Designing an antibody Fv against a colicin D immunity protein domain

Our target is a colicin D immunity protein domain-containing protein from Anaerolineae.

Target sequence: MNEIKRLLNDYLNGLIPSKDFVTQFLALAGRFRDEALDLLSKNPELSTKLEKLFAKHVEGTISESEYQEQWQNLIVQTKQGAEISIKPYSLEEEIISHLFVEADAYREDPKDRRKGLNIGDDELRTEVERTLEALNKSS

Starting Fv: VH: QVQLVQSGAEVKKPGSSVKVSCKVSGGSRNSLEANWVRQAPGQGLEWMGRIKTILDITNYAQKFQGRVTITADESTSTAYMELSSLRSEDTAVYYCAREINPFFPEIWGQGTMVTVSS VL: DIQMTQSPSSLSASVGDRVTITCQASQDIRKYLNWYQHKPGKAPNLLISDGRILRTGVPSRFSGSGSGTHFTFTISSLQPEDIATYYCQHFFRRYGWTFGQGTKLEIK

The two are predicted to dock like this:
């Protein structure tokens, strides 16, 4: 999360151009999402257990530290889960997933932009600002 | 377990409005998301609009722009969809739904039948 | 402005048959396409996300493939409980959700 927030701030402060930001952000955010989806699709019993665990956390039945520990214990019970570090689902992951879809729609050249499907520099900046604001409110 | 529970069936007259509620259990206090989808008899699924409170987003399908209002009350974890100037073709089952989450099943409400007749 | 066109509009098949449904997008939508099953009297049920990812608890006989403008949904061995209408769905923040017109699947 700190690495993602740093990338967002570097972009907003003009330290990296839109295309480089998108490339880095999609690589950083997309890898764990794709690995998580693949793991869960292959391990339906794990998915069910994680859902129940998350429900307990949202209900306040377990603390944040208990949630993180039990999540990790469940993940490492599979060979694939032991090889990858999938962090516990959180509101921050939901916010990042939204920006992922917007960033994936970015096109540097205006001629490659389809109305309503793609976005340019101004729209990308707006979505990054929105995302950072939401991340700061969720912390 | 996360659930979306909708308000009960309604019978309305043409020209009136209907407001359907969707209570979200198991969600964060600062995050409420609802997509609204309807299905008229013999017709396909039709998206109407959505709200995402953490991102301050409300979007409407062009067909319903000007007639639909989607709101949320985070204190009660409830989203609302209001459709005005009702016509007989607005007779449908109305659903609320959450967007895809990689770790949990997609969650839909049970549906709310709205019948528009004189 | 995205139009989603499913083929066929209806389909009749026998138990054990391989069933294929296609979805064409009017523009390149990359991987942002889902497949839904909708049975009478029930809420729609997401089966496949992002063109190919099988959702938790969905039987392995269901699969999806494709990206860009052409997507395929397959049931490898049709079961009686698979009677439903199937929808492709595109999603994008600015356009929200767009459903195809649906494919009615019957057992015969």

All structures and binding effects here are predicted by computer, and none is measured.

We begin with H:Pro105Ser, in CDR-H3 (H: and L: mark the binder's heavy and light chains, each numbered sequentially; target residues have no prefix). Grafting it onto the starting design improves the predicted grip. Proline only rests against Glu51, whereas serine hydrogen-bonds to it, plausibly a better match for a carboxylate. CDR-H1 also gains contact with Val58, though H:Asn101 loses its hydrogen bond to Tyr89. This design becomes the current lead.

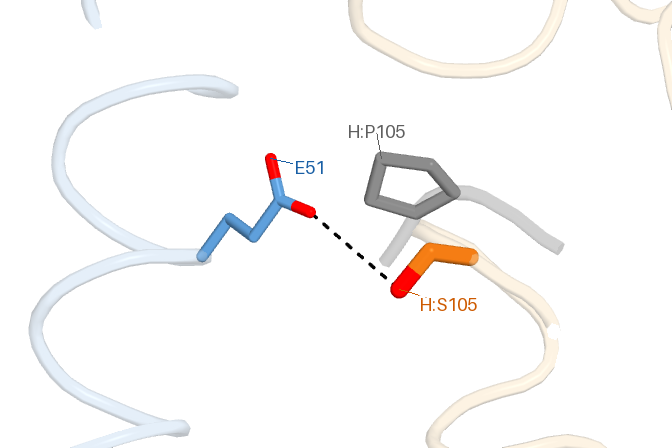
H:Pro105Ser beside Glu51, with the old side chain gray, the new one orange and target residues blue. Dashes in these pictures mark polar contacts in a single prediction; a bond that most other predictions lack is treated as absent in the text.

If we then make H:Ser28Tyr, H:Asp56Ala and H:Asn101Met together, binding probably improves. In CDR-H1, tyrosine trades a backbone hydrogen bond with Val58 for packing against Phe54, Tyr89, Ser90 and Leu91. The CDR-H2 alanine keeps the backbone bond to Arg130, and the CDR-H3 methionine touches Glu94 as well as Tyr89. Covering that largely hydrophobic patch is an appealing explanation, but no substitution is tested alone. We carry all three forward.

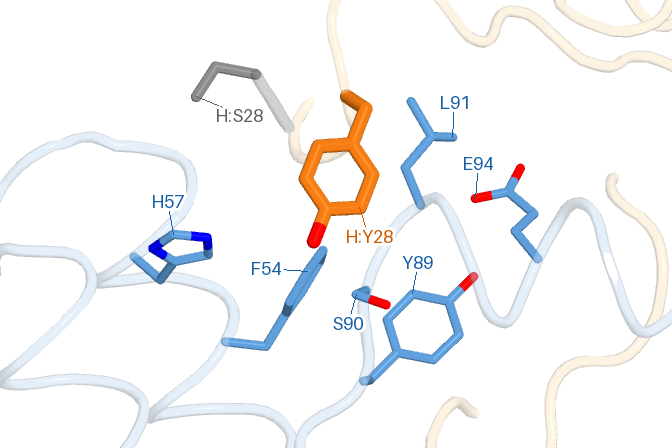
H:Ser28Tyr among Phe54, Tyr89, Ser90 and Leu91, with the old binder laid onto the new pose.

Next, H:Pro102Arg, H:Ser105Tyr and L:Tyr32His versus the current lead: predicted to be weaker. Arginine gives up proline's contact with Leu37 for a salt bridge to Glu93 and a hydrogen bond to Ser97. Tyrosine bonds to Ser47 and Thr48, but loses the backbone hydrogen bond to Glu51. The CDR-L1 histidine still bonds to Asp104, without the packing. The new polar contacts apparently fail to repay the losses, and we drop the set.

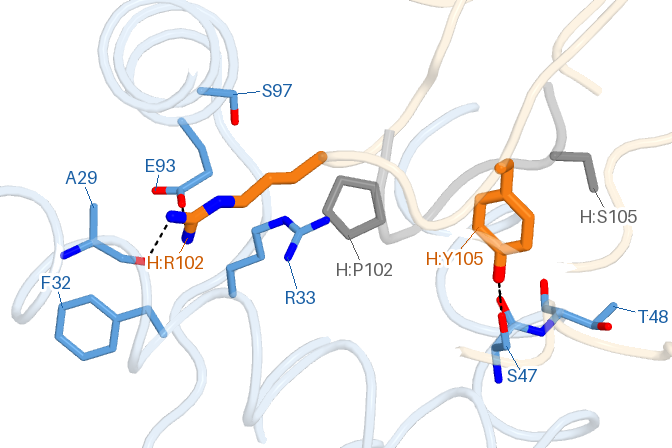
H:Pro102Arg and H:Ser105Tyr with Arg33, Ser47, Thr48, Glu93 and Ser97.

Basically, L:Arg93Gly, in CDR-L3, leaves modelled binding about where it is. Arginine touches Ile119 and forms a salt bridge with Glu102, while glycine only grazes the surface. The bridge seems dispensable, perhaps because water competes for those charges. With no gain, we keep arginine.

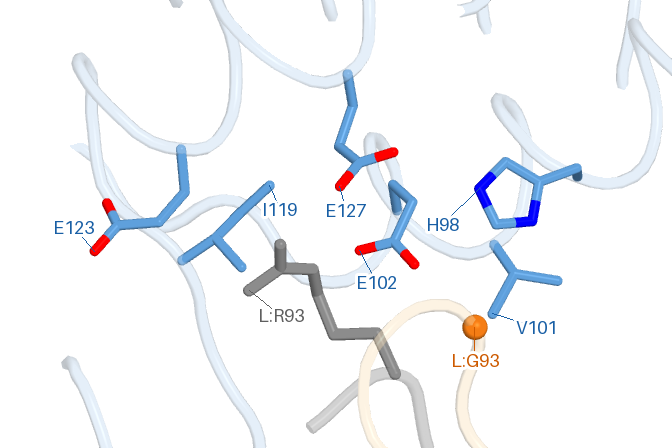
L:Arg93Gly near His98, Val101, Glu102 and Ile119.

With H:Leu55Glu in place, the target is predicted to be engaged about as well as by the current lead. This CDR-H2 position loses its packing against His98 and Arg130 but keeps its backbone bond to Arg130, while neighbouring H:Ile54 gains Ala134 and Ser138. Glutamate forms no salt bridge with the arginine, and leucine stays.

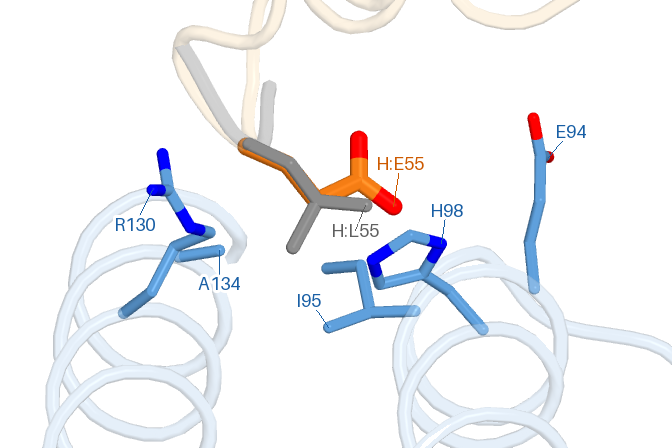
H:Leu55Glu near His98 and Arg130.

Grafting H:Gly26Ala onto the current lead leaves its computed grip essentially unchanged. Glycine in CDR-H1 merely brushes Phe54 and Val58; alanine settles against Val58 and Glu59, while H:Phe103 loses Trp71. The methyl group fits without evident benefit, so we leave it out.

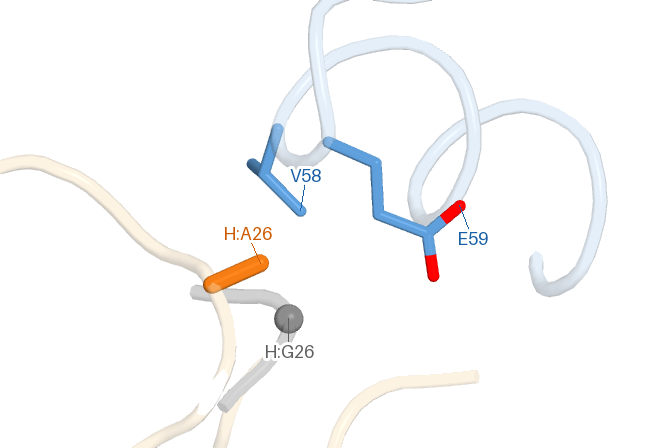
H:Gly26Ala beside Val58 and Glu59.

If we make H:Ser31Arg, also in CDR-H1, binding is probably compromised. Serine's hydrogen bond to Glu94 becomes a salt bridge, with added packing against Leu91. But H:Tyr28 loses Ser90, H:Met101 loses Glu94, and other CDR-H3 contacts shift. The long side chain may unsettle its neighbours, so we keep serine.

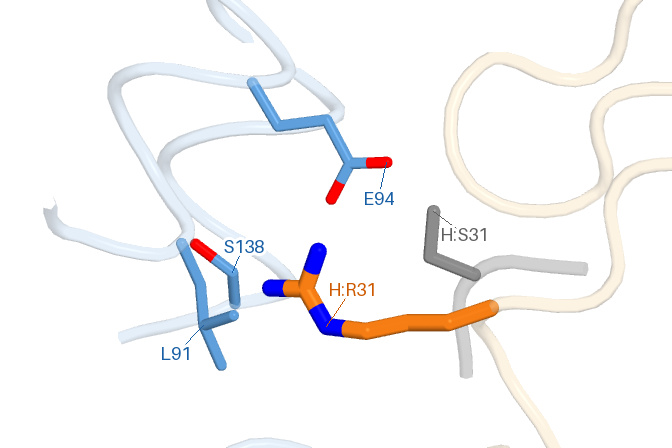
H:Ser31Arg with Leu91 and Glu94.

Now H:Phe103Leu, L:Phe92Leu and L:Arg93Gly versus the current lead: roughly equivalent in prediction. The CDR-H3 phenylalanine sits among Phe32, Ala36, Leu40, Leu50, Trp71 and Tyr89; leucine reaches just Ala36, Leu37 and Leu40. In CDR-L3, the other leucine keeps Leu117 but loses Val101 and Ala105, and glycine again removes the Glu102 bridge. H:Ile100 gains Phe54, which might compensate. The smaller residues are tolerated together, but we do not adopt them.

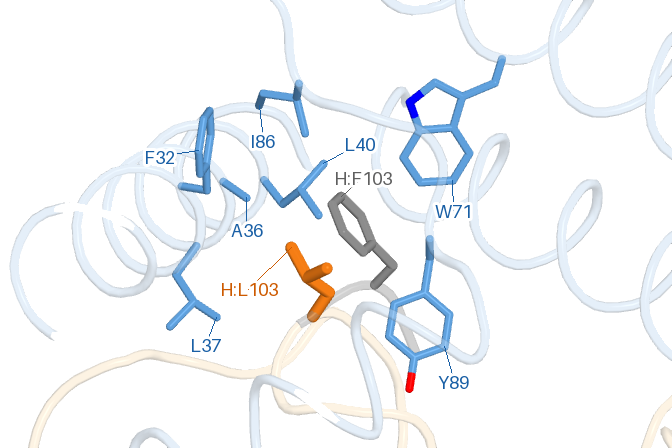
H:Phe103Leu amid Phe32, Ala36, Leu37, Leu40, Trp71 and Tyr89.

Basically, H:Ser31Lys pushes predicted binding downward. Lysine lies against Leu91 and forfeits serine's bond to Glu94 without forming a salt bridge. As with arginine, H:Tyr28 loses Ser90 and H:Met101 loses Glu94. Long cationic side chains thus seem ill-suited here, bridge or no bridge, and serine remains.

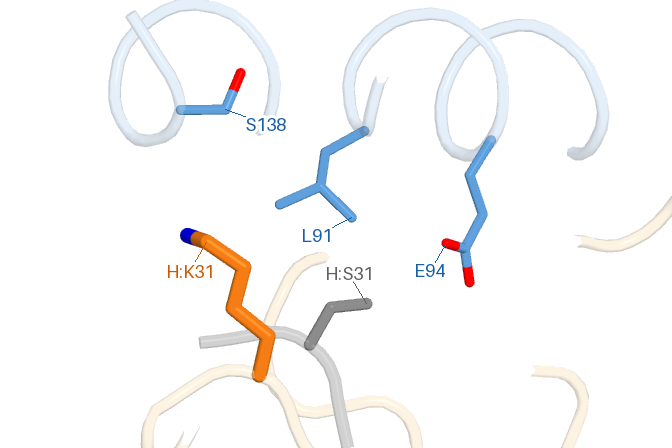
H:Ser31Lys with Leu91 and Glu94.

With H:Ile57Leu in CDR-H2, we expect the target to be held about as well as before. Isoleucine contacts His98 and Arg130, leucine only Arg130. The His98 contact appears to matter little, and the current lead stands.

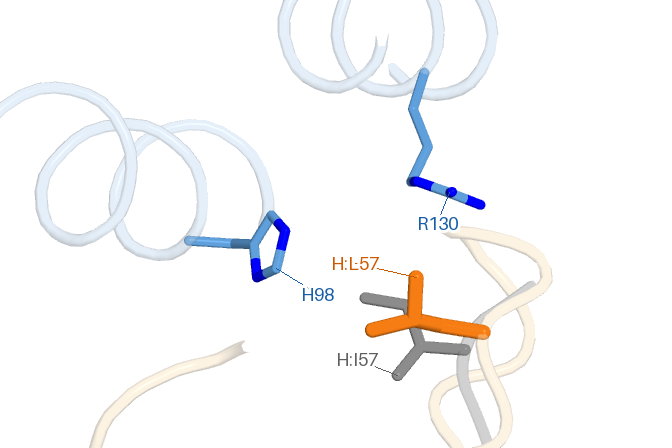
H:Ile57Leu next to His98 and Arg130.

Grafting on L:Asp28Glu, in CDR-L1, makes no real difference to the modelled grip. Both acids only skim Leu117, so the extra length finds no new partner. We stay with aspartate.

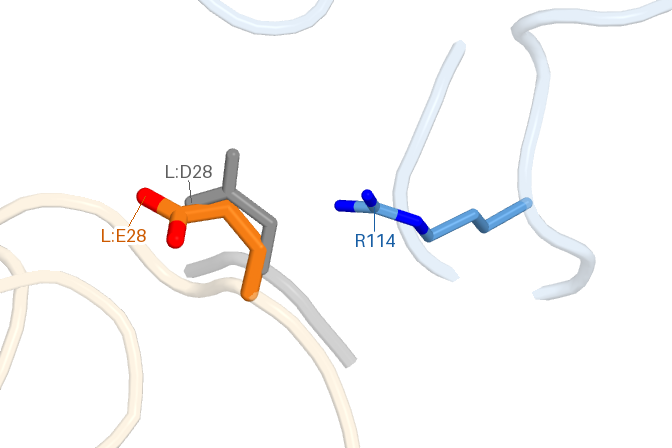
L:Asp28Glu near Arg114.

If L:Phe92Val is made, binding is probably about the same. Like leucine earlier, valine keeps Leu117 while losing Val101 and Ala105. A smaller hydrophobic group seems sufficient, but offers no advantage, so phenylalanine stays.

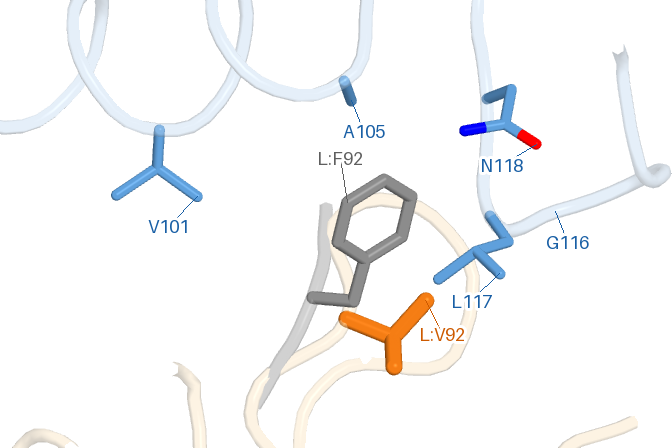
L:Phe92Val with Val101, Ala105 and Leu117.

H:Phe104Lys, H:Ser105Lys and L:Asp50Tyr versus the current lead: computed to be weaker. H:Lys104 abandons phenylalanine's contacts with Glu51, Phe54 and Tyr89, landing by Leu37 and the like-charged Arg33. H:Lys105 replaces a backbone bond to Glu51 with a salt bridge. In CDR-L2, tyrosine swaps a salt bridge to Arg33 for a hydrogen bond and packing. Losing the aromatic ring in CDR-H3 is a plausible cause, though not isolated, and we discard all three.

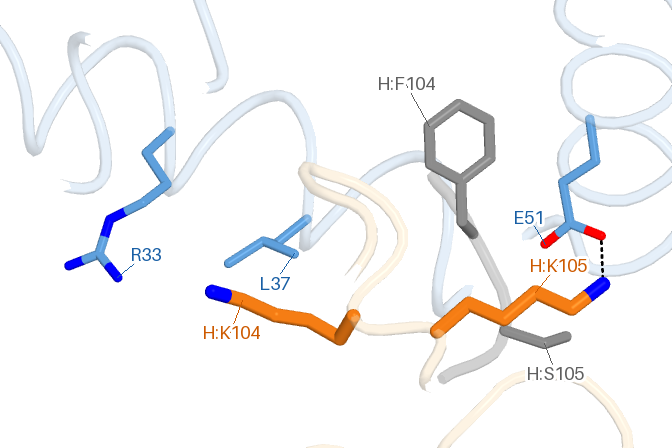
H:Phe104Lys and H:Ser105Lys with Arg33, Leu37 and Glu51, the old binder laid onto the new pose.

Basically, combining H:Phe103Met, L:Arg30Asn and L:Phe92Gln lowers predicted binding. Methionine retains only Ala36 and Leu40 from the hydrophobic cluster. Asparagine in CDR-L1 loses the Asp104 salt bridge and finds no lasting partner, while glutamine leaves Leu117 and just grazes Gly116. Since smaller hydrophobic residues were tolerated at H:103 and L:92, I suspect the light-chain losses, but we cannot separate the effects. The current lead is retained.

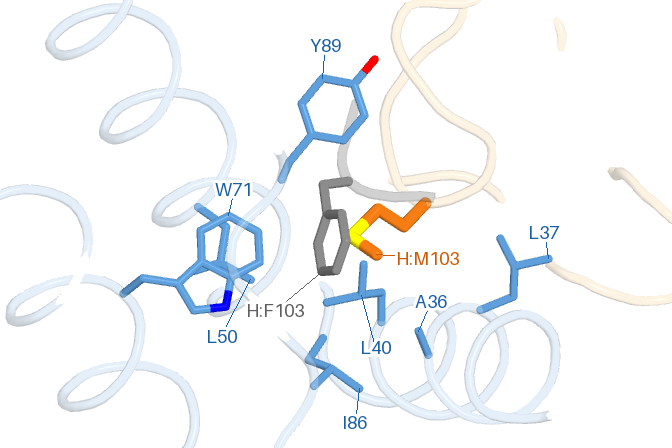
H:Phe103Met among Ala36, Leu37, Leu40, Leu50, Trp71 and Tyr89.

With L:Leu54Gln in CDR-L2, modelled engagement roughly matches the current lead's. Leucine hardly reaches Ser41, and glutamine makes no persistent contact. There seems little at stake in this position, and we keep leucine.

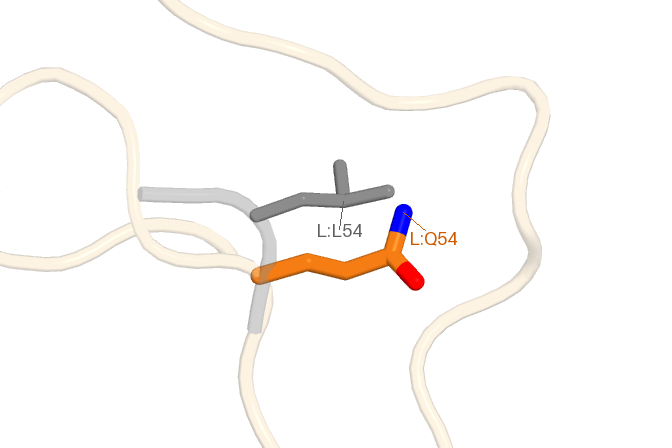
L:Leu54Gln, with no target residue close enough to draw.

Grafting H:Ile54Arg onto the current lead improves its predicted grip. This CDR-H2 arginine preserves isoleucine's packing against Ile95 and Lys137, and adds hydrogen bonds to the backbone of Ala134 and Lys137, plus one from its own backbone to Lys137. Its aliphatic stem probably stands in for isoleucine while its tip satisfies carbonyls at the end of a target helix. Although H:Arg98 loses its salt bridge to Glu94, we keep the substitution.

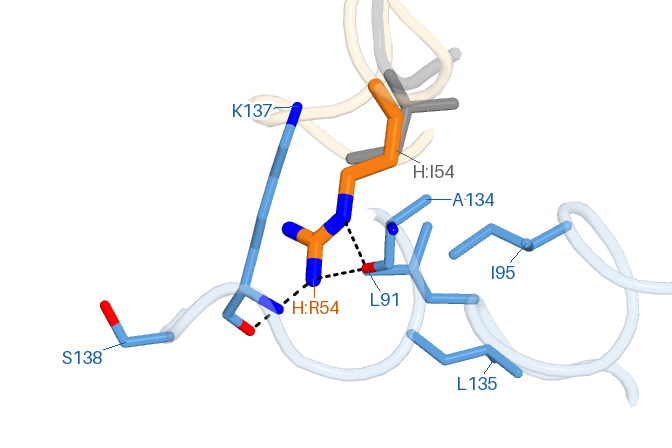
H:Ile54Arg with Ile95, Ala134 and Lys137.

That gives our best design, carrying H:Ser28Tyr, H:Ile54Arg, H:Asp56Ala, H:Asn101Met and H:Pro105Ser. It is predicted to bind far better than the start, with a confidently modelled interface.

Final Fv: VH: QVQLVQSGAEVKKPGSSVKVSCKVSGGYRNSLEANWVRQAPGQGLEWMGRIKTRLAITNYAQKFQGRVTITADESTSTAYMELSSLRSEDTAVYYCAREIMPFFSEIWGQGTMVTVSS VL: DIQMTQSPSSLSASVGDRVTITCQASQDIRKYLNWYQHKPGKAPNLLISDGRILRTGVPSRFSGSGSGTHFTFTISSLQPEDIATYYCQHFFRRYGWTFGQGTKLEIK

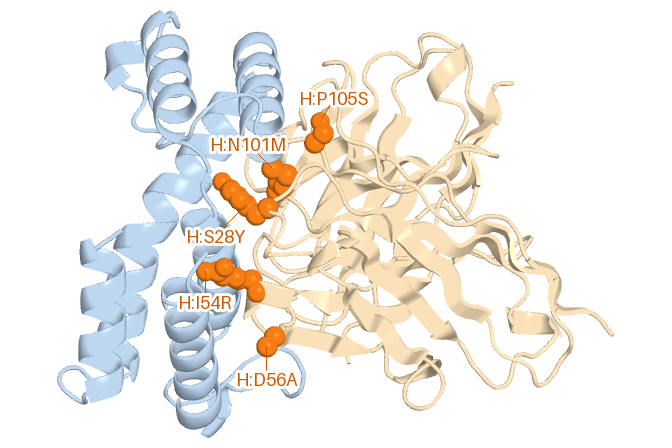
The final complex, target pale blue and binder pale orange, with side chains that differ from the start as orange spheres.

So what does this target want? The predictions favor aromatic and hydrophobic cover over Phe54, Tyr89, Leu91 and Leu40, supplied by H:Tyr28, H:Met101, H:Phe103 and H:Phe104, although their individual shares are unresolved. The clearest single-position preferences are polar: serine at H:105 for Glu51, serine at H:31 for Glu94, and arginine at H:54 for the backbone around Ala134 and Lys137.

Around these, the final model has CDR-H2 backbone bonds to Arg130, L:Arg30 and L:Tyr32 holding Asp104, and a hydrophobic side chain at L:92, which need not be aromatic, against Leu117. There is latitude at H:26, H:55, H:57, L:28, L:54 and L:93.

The predictions argue against long cationic residues at H:31. More tentatively, they disfavor combinations that put charges in place of H:Pro102 or H:Phe104, or that strip contacts from Asp104 and Leu117 together. Above all, they suggest that a new salt bridge is not enough when it comes at the cost of the surrounding fit.